An isoleucine lies on a strand of the WYL domain-containing protein from Paenibacillus, in a hydrophobic patch made with other isoleucines and bordered by acidic and basic side chains. This was the site for an 81-residue minibinder. The structures and binding effects described here are model predictions, and experiments might show something different.

Target sequence: MIQNYIGRTVQIIYNDRNRKISIRTIEVRAVRDSKVKAFCLDANAPRTFNIEQIIDVELVKQRAG

Starting binder: MNKYIILLMELMAWFKRFLATNPNIEEKRERYKIFADFMKQAFENAKEELKDEPKLLKIVEELEKEFEEFMKSVKKFLEAQ

Predicted structure:
């Protein structure tokens, strides 16, 4: 459940609208109304992800620094 | 290394980590089906993107063969539980 990762950095397997699979590294900011507000490290930008398009989630260990 | 090949290798490693770290057999059976489906899509996408790169396309086809054999062995393990 992605809401358990608010404030954490995770990797997600994401199936976008063009049916393209990708892995995204995100800092989870908020979860509301079937959407995840996050900072996407790959894009270096805020992004919103649809929960139904998140195939899987894995915690990433934070580095000091 | 090519971004599509990196993605395929990362997805395969992700499933291997899941299998190695999750003790729940029913979750493994459920995720096996989900993973088999989206990996088929990921391989199809990689082959389309690399259709004009014959050396890279061959690498993707070899990875696909390895993945298919791995998934057959996982399926046998899950059925024996």
């Amino acid at each position: 459940m992605i809401q358990n990762y608010i404030g954490r950095t995770v990797q997600i397997i994401y199936n976008d609208r063009n049916r393209k699979i990708s892995i995204r590294t995100i800092e989870v900011r908020a979860v509301r109304d079937s959407k995840v507000k996050a900072f996407c490290l790959d894009a270096n930008a805020p992004r919103t992800f649809n929960i139904e398009q998140i195939i899987d989630v894995e915690l990433v260990k934070q580095r000091a620094g | 290394m090519n971004k599509y090949i990196i993605l395929l290798m990362e997805l395969m490693a992700w499933f291997k980590r899941f299998l190695a770290t999750n003790p729940n057999i029913e979750e493994k059976r459920e995720r096996y089906k989900i993973f088999a489906d989206f990996m088929k899509q990921a391989f199809e996408n990689a082959k389309e993107e690399l259709k004009d790169e014959p050396k890279l396309l061959k690498i993707v086809e070899e990875l696909e063969k390895e993945f298919e054999e791995f998934m057959k062995s996982v399926k046998k393990f899950l059925e024996a539980q």

On the binder's first helix, Leu7 lay against the target's Ser22 and Ile23, Leu11 and Trp14 covered the area around its Ile13, and Arg17 paired with its Glu58. On the second helix, Phe35 and Phe38 met the isoleucines, while Arg31 and Glu49 formed salt bridges with the target's Asp56 and Lys20. Each candidate made one substitution in the working design, the best binder up to that point.

Changing phenylalanine 35 to isoleucine reduced predicted binding. The ring had rested on the target's Ile13, whereas isoleucine made no lasting contact, and packing shifted elsewhere. The shorter side chain probably lacked the reach.

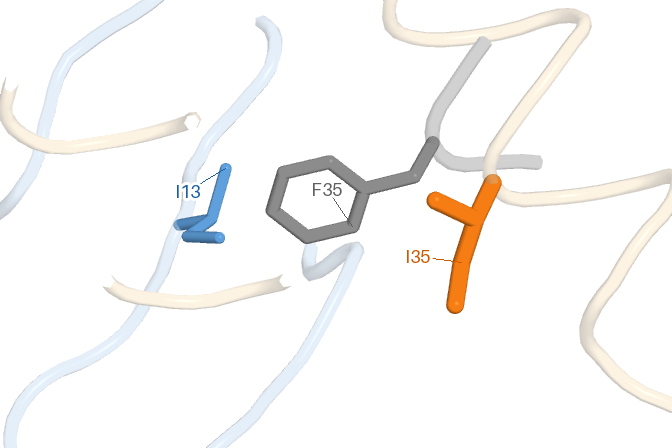
Phenylalanine 35 (gray) to isoleucine (orange), with the target's Ile13 (blue). Only one of the repeated predictions is pictured each time, with dashes for its possible hydrogen bonds; a bond that most other predictions lack is treated as absent in the text.

Isoleucine 34 to tyrosine, on the second helix, sharply reduced predicted binding. The isoleucine had only grazed the target's Ile55. The candidate could not be placed reliably on the target, so crowding by the larger ring is only a guess.

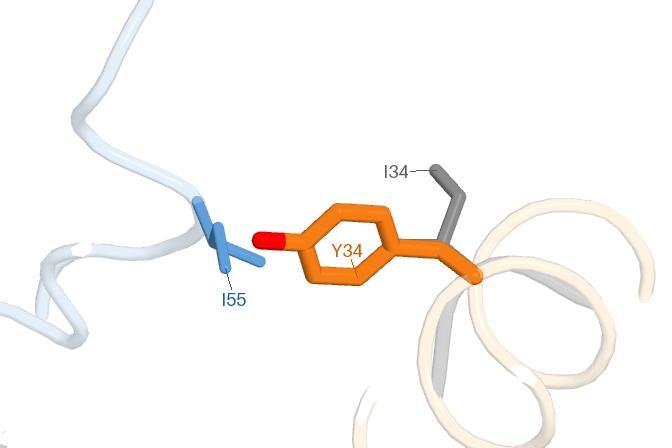
Isoleucine 34 to tyrosine, overlaid on the earlier pose beside the target's Ile55.

Predicted binding also fell steeply with glutamate 49 to aspartate. No dependable pose emerged. Aspartate keeps the charge but is one carbon shorter, which may have put the salt bridge with the target's Lys20 out of range.

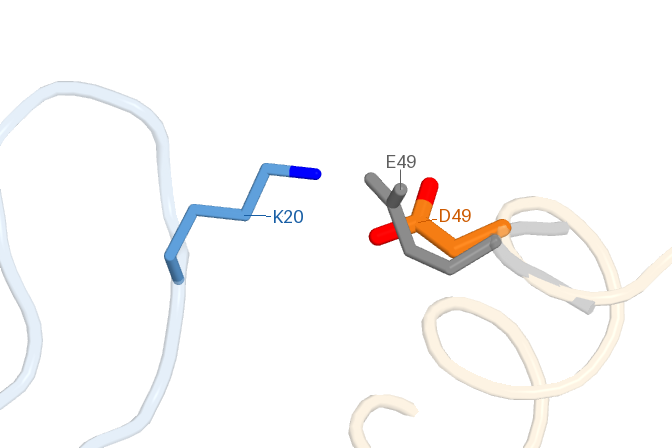
Glutamate 49 to aspartate, overlaid on the earlier pose with the target's Lys20.

Asparagine 45 to glutamine, on the second helix, reduced predicted binding. Asparagine had brushed the target's Lys20, and glutamine made a hydrogen bond to the backbone of its Ile21. However, the binder's Leu11 lost its packing on Ile21, perhaps costing more than the new bond gave.

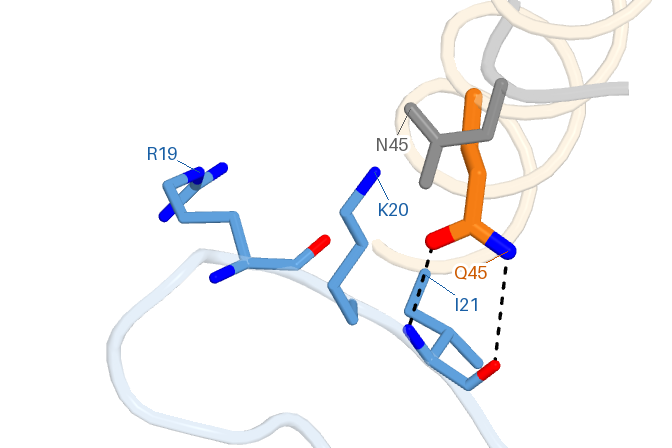
Asparagine 45 to glutamine, with the target's Arg19, Lys20 and Ile21.

With phenylalanine 35 to glutamine, predicted binding was greatly reduced. The binder's placement became uncertain, and a polar amide was presumably a poor replacement for a ring lying on the target's Ile13.

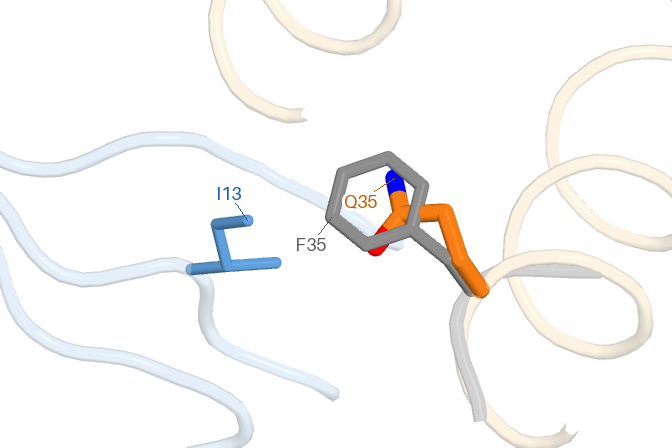
Phenylalanine 35 to glutamine, overlaid on the earlier pose near the target's Ile13.

Glutamine 41 to leucine, on the second helix, improved predicted binding. Glutamine had skimmed the target's Asn15, Arg19 and Ile21, while leucine settled against Arg19 and Ile21. A nonpolar side chain likely suited the isoleucine and the hydrocarbon stretch of the arginine. The binder's Asn45 also gained a hydrogen bond to the Ile21 backbone. Leu41 joined the working design.

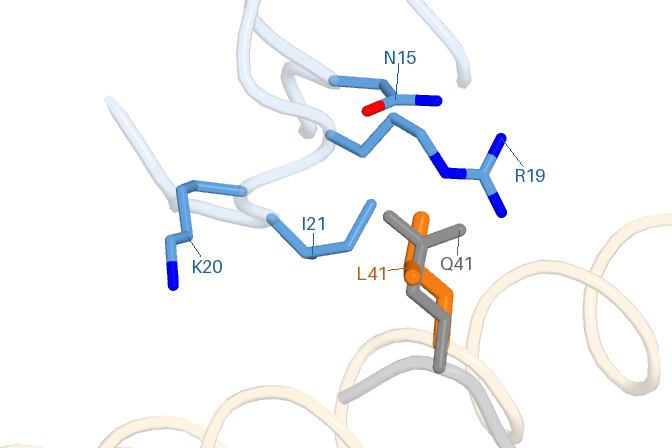
Glutamine 41 to leucine, with the target's Asn15, Arg19, Lys20 and Ile21.

Changing tryptophan 14 to histidine reduced predicted binding severely. Tryptophan had spread across the target's Gln11, Ile12, Ile13, Ile23, Asp56, Val57 and Glu58, with a hydrogen bond to Asp56. Histidine kept that bond and added one to Glu58, but packed only against Ile13, Asp56 and Glu58. The extra polar contact apparently could not make up for the smaller ring.

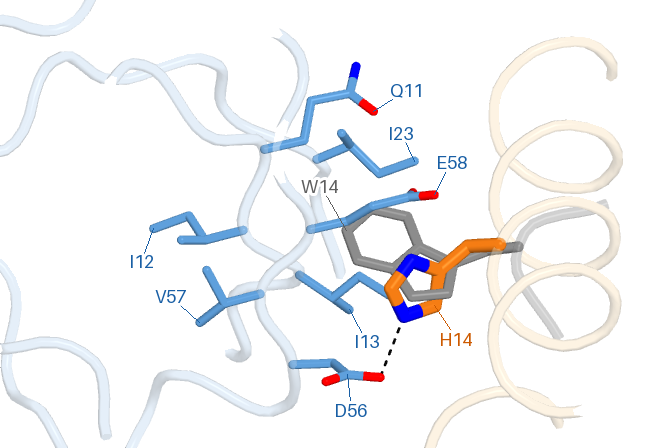
Tryptophan 14 to histidine, among target residues including Ile13, Ile23, Asp56 and Glu58.

Arginine 17 to lysine brought a large reduction in predicted binding. The charge was preserved, yet the complex could not be modelled with confidence. Arginine's longer reach and forked tip may have mattered for the salt bridge with the target's Glu58.

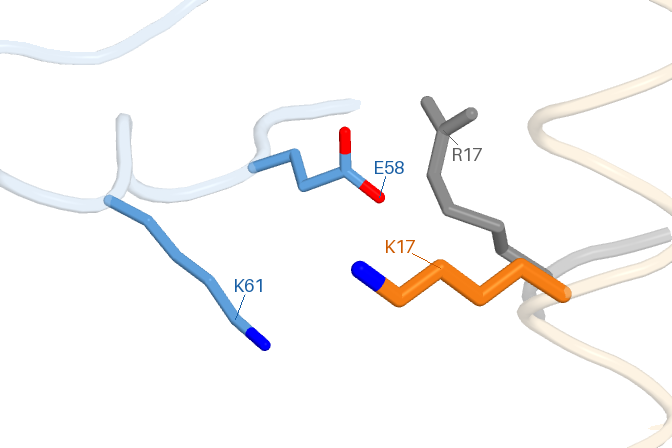
Arginine 17 to lysine, overlaid on the earlier pose with the target's Glu58 and Lys61.

With phenylalanine 38 to alanine, predicted binding improved. The ring had pressed against the target's Ile13, Ile21 and Ile55, whereas alanine only just reached the latter two. The contacts do not explain the gain, though the rigid ring may have fitted awkwardly. Ala38 was carried forward alongside Leu41.

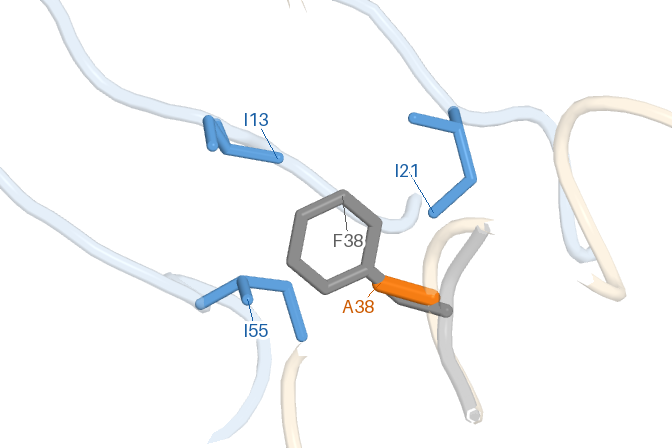
Phenylalanine 38 to alanine, with the target's Ile13, Ile21 and Ile55.

Tryptophan 14 to lysine greatly reduced predicted binding. Lysine formed a hydrogen bond with the target's Gln11 and a salt bridge with Glu58, but retained packing only on Ile13. As with histidine, new polar contacts seemed a poor trade for broad coverage.

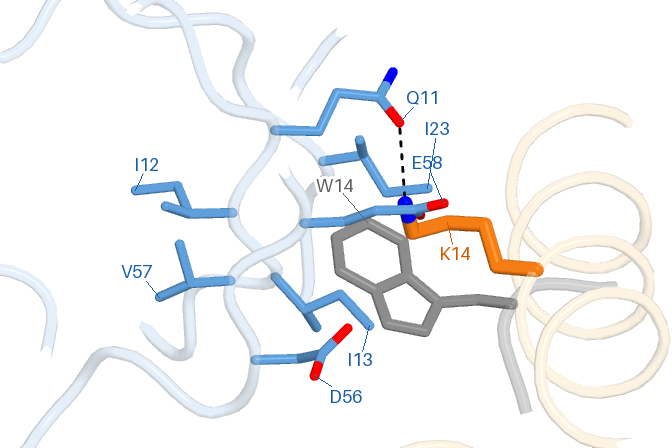
Tryptophan 14 to lysine, among target residues including Gln11, Ile13 and Glu58.

Predicted binding dropped sharply on changing arginine 31 to asparagine. Arginine had combined its salt bridge to the target's Asp56 with a hydrogen bond to the backbone of Ile55. A short, neutral amide probably could not do both, although there was no trustworthy pose to check.

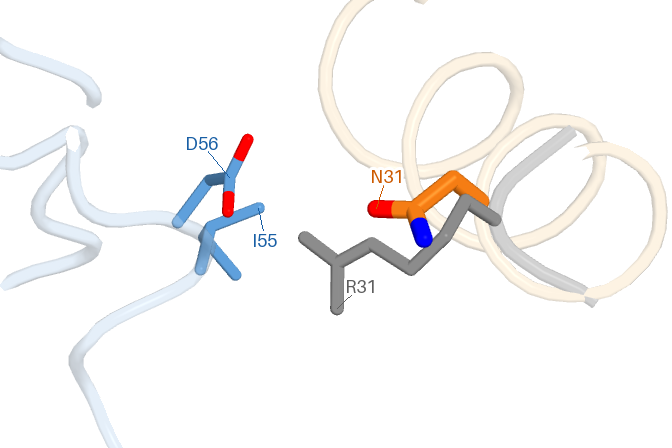
Arginine 31 to asparagine, overlaid on the earlier pose with the target's Ile55 and Asp56.

Glutamate 53 to lysine, in a binder loop, left predicted binding essentially unchanged. Neither side chain stayed in contact with the target, which likely explains why reversing the charge mattered so little. The working design kept glutamate.

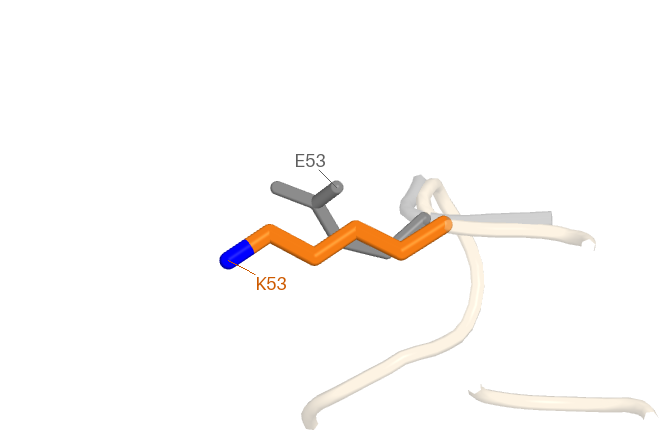
Glutamate 53 to lysine, with no target residue near enough to draw.

Alanine 38 to methionine also made little difference to predicted binding. Methionine restored packing on the target's Ile13, Ile21 and Ile55, so bulk alone seems not to have been phenylalanine's problem. A flexible chain may fit where a ring is awkward, but filling the space brought no clear benefit, and alanine stayed.

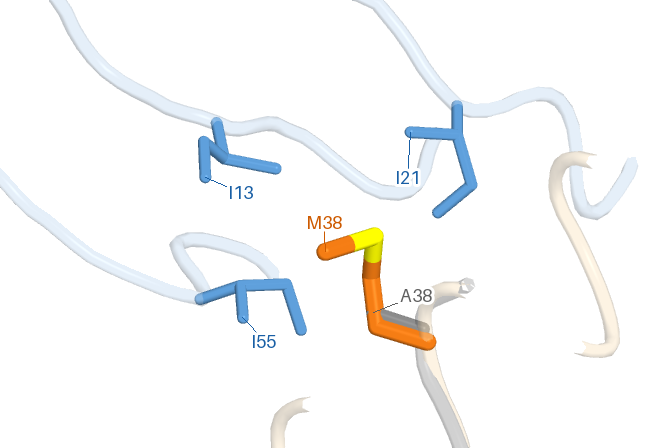
Alanine 38 to methionine, with the target's Ile13, Ile21 and Ile55.

After the substitution of leucine 41 to valine, predicted binding was about the same. Valine likewise lay against the target's Arg19 and Ile21, suggesting that nonpolar character counted for more than exact shape. Leucine was retained.

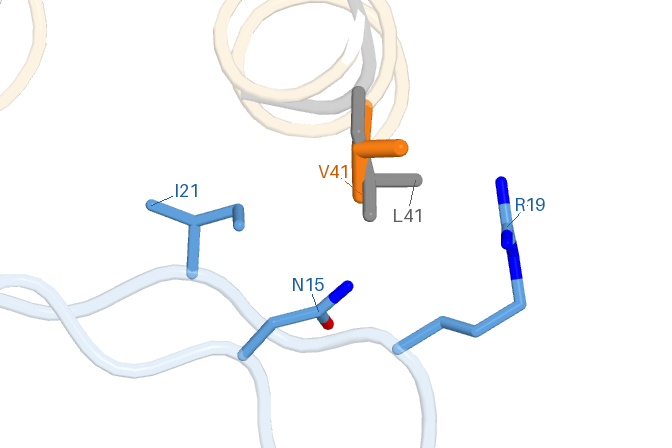
Leucine 41 to valine, with the target's Asn15, Arg19 and Ile21.

Arginine 31 to tyrosine strongly reduced predicted binding, and no reliable pose was found. Tyrosine is large and can donate a hydrogen bond, but offers no positive charge to the target's Asp56. Together with the asparagine result, this pointed to a need for arginine's charged tip.

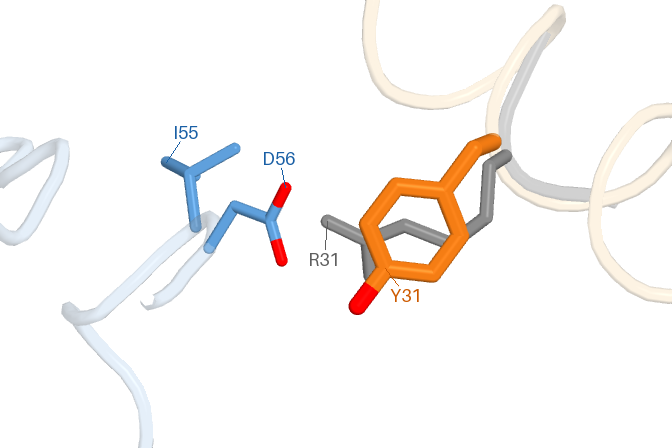
Arginine 31 to tyrosine, overlaid on the earlier pose with the target's Ile55 and Asp56.

Changing tryptophan 14 to arginine left predicted binding much reduced. Arginine formed salt bridges with the target's Asp56 and Glu58 and a hydrogen bond with Gln11, but its packing shrank to Ile13 and Glu58. Elsewhere, the binder's Glu10 and Ala38 gained packing, while Leu11 came away from the target's Ile21. Every replacement at position 14 had added polar contacts and fared badly, so tryptophan's wide, flat surface was probably what counted.

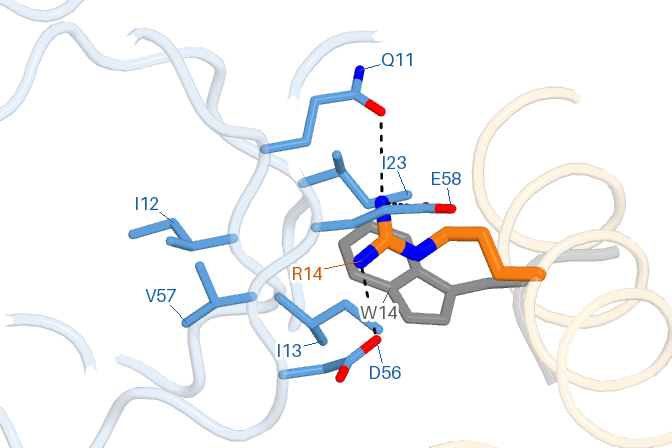
Tryptophan 14 to arginine, among target residues including Gln11, Ile13, Asp56 and Glu58.

Leucine 11 to tyrosine reduced predicted binding by a wide margin. Leucine had nestled among the target's Ile13, Ile21 and Ile23. Tyrosine kept only Ile13 of these and reached over to hydrogen bond with Asp56. The binder's Trp14, Arg31 and Asn45 all lost hydrogen bonds to the target, suggesting that the larger side chain had unsettled the whole interface.

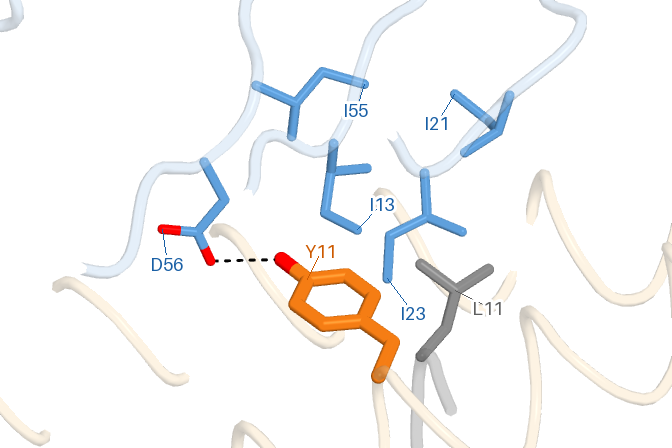
Leucine 11 to tyrosine, with the target's Ile13, Ile21, Ile23, Ile55 and Asp56.

The best design overall carried glutamine 41 to leucine and phenylalanine 38 to alanine. Its predicted binding was greatly improved over the start, and its interface was modelled with confidence.

Final binder: MNKYIILLMELMAWFKRFLATNPNIEEKRERYKIFADAMKLAFENAKEELKDEPKLLKIVEELEKEFEEFMKSVKKFLEAQ

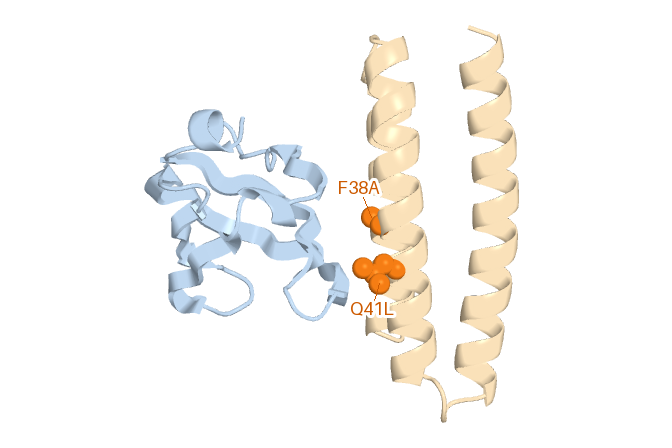
The final complex, with the target pale blue, the binder pale orange and the substituted side chains Ala38 and Leu41 as orange spheres.

For this target, the predictions favored a well-fitted nonpolar cover over the isoleucine patch: on the binder, a broad tryptophan at 14, leucine at 11, phenylalanine at 35, and leucine or valine at 41. Position 38 did better with alanine or methionine than with phenylalanine. The binder's Leu7 and Ala42 added packing in the final model, though neither was varied.

Around that core, they favored Arg17, Arg31 and Glu49 on the binder to meet the target's Glu58, Asp56 and Lys20, respectively, and Asn45 to bond with the target's backbone at Arg19 and Ile21. They argued against shortening or neutralizing those charged side chains, lengthening the amide at 45, putting tyrosine at 11 or 34, and giving up the aromatic packing at 14 or 35, even where new polar contacts came in exchange.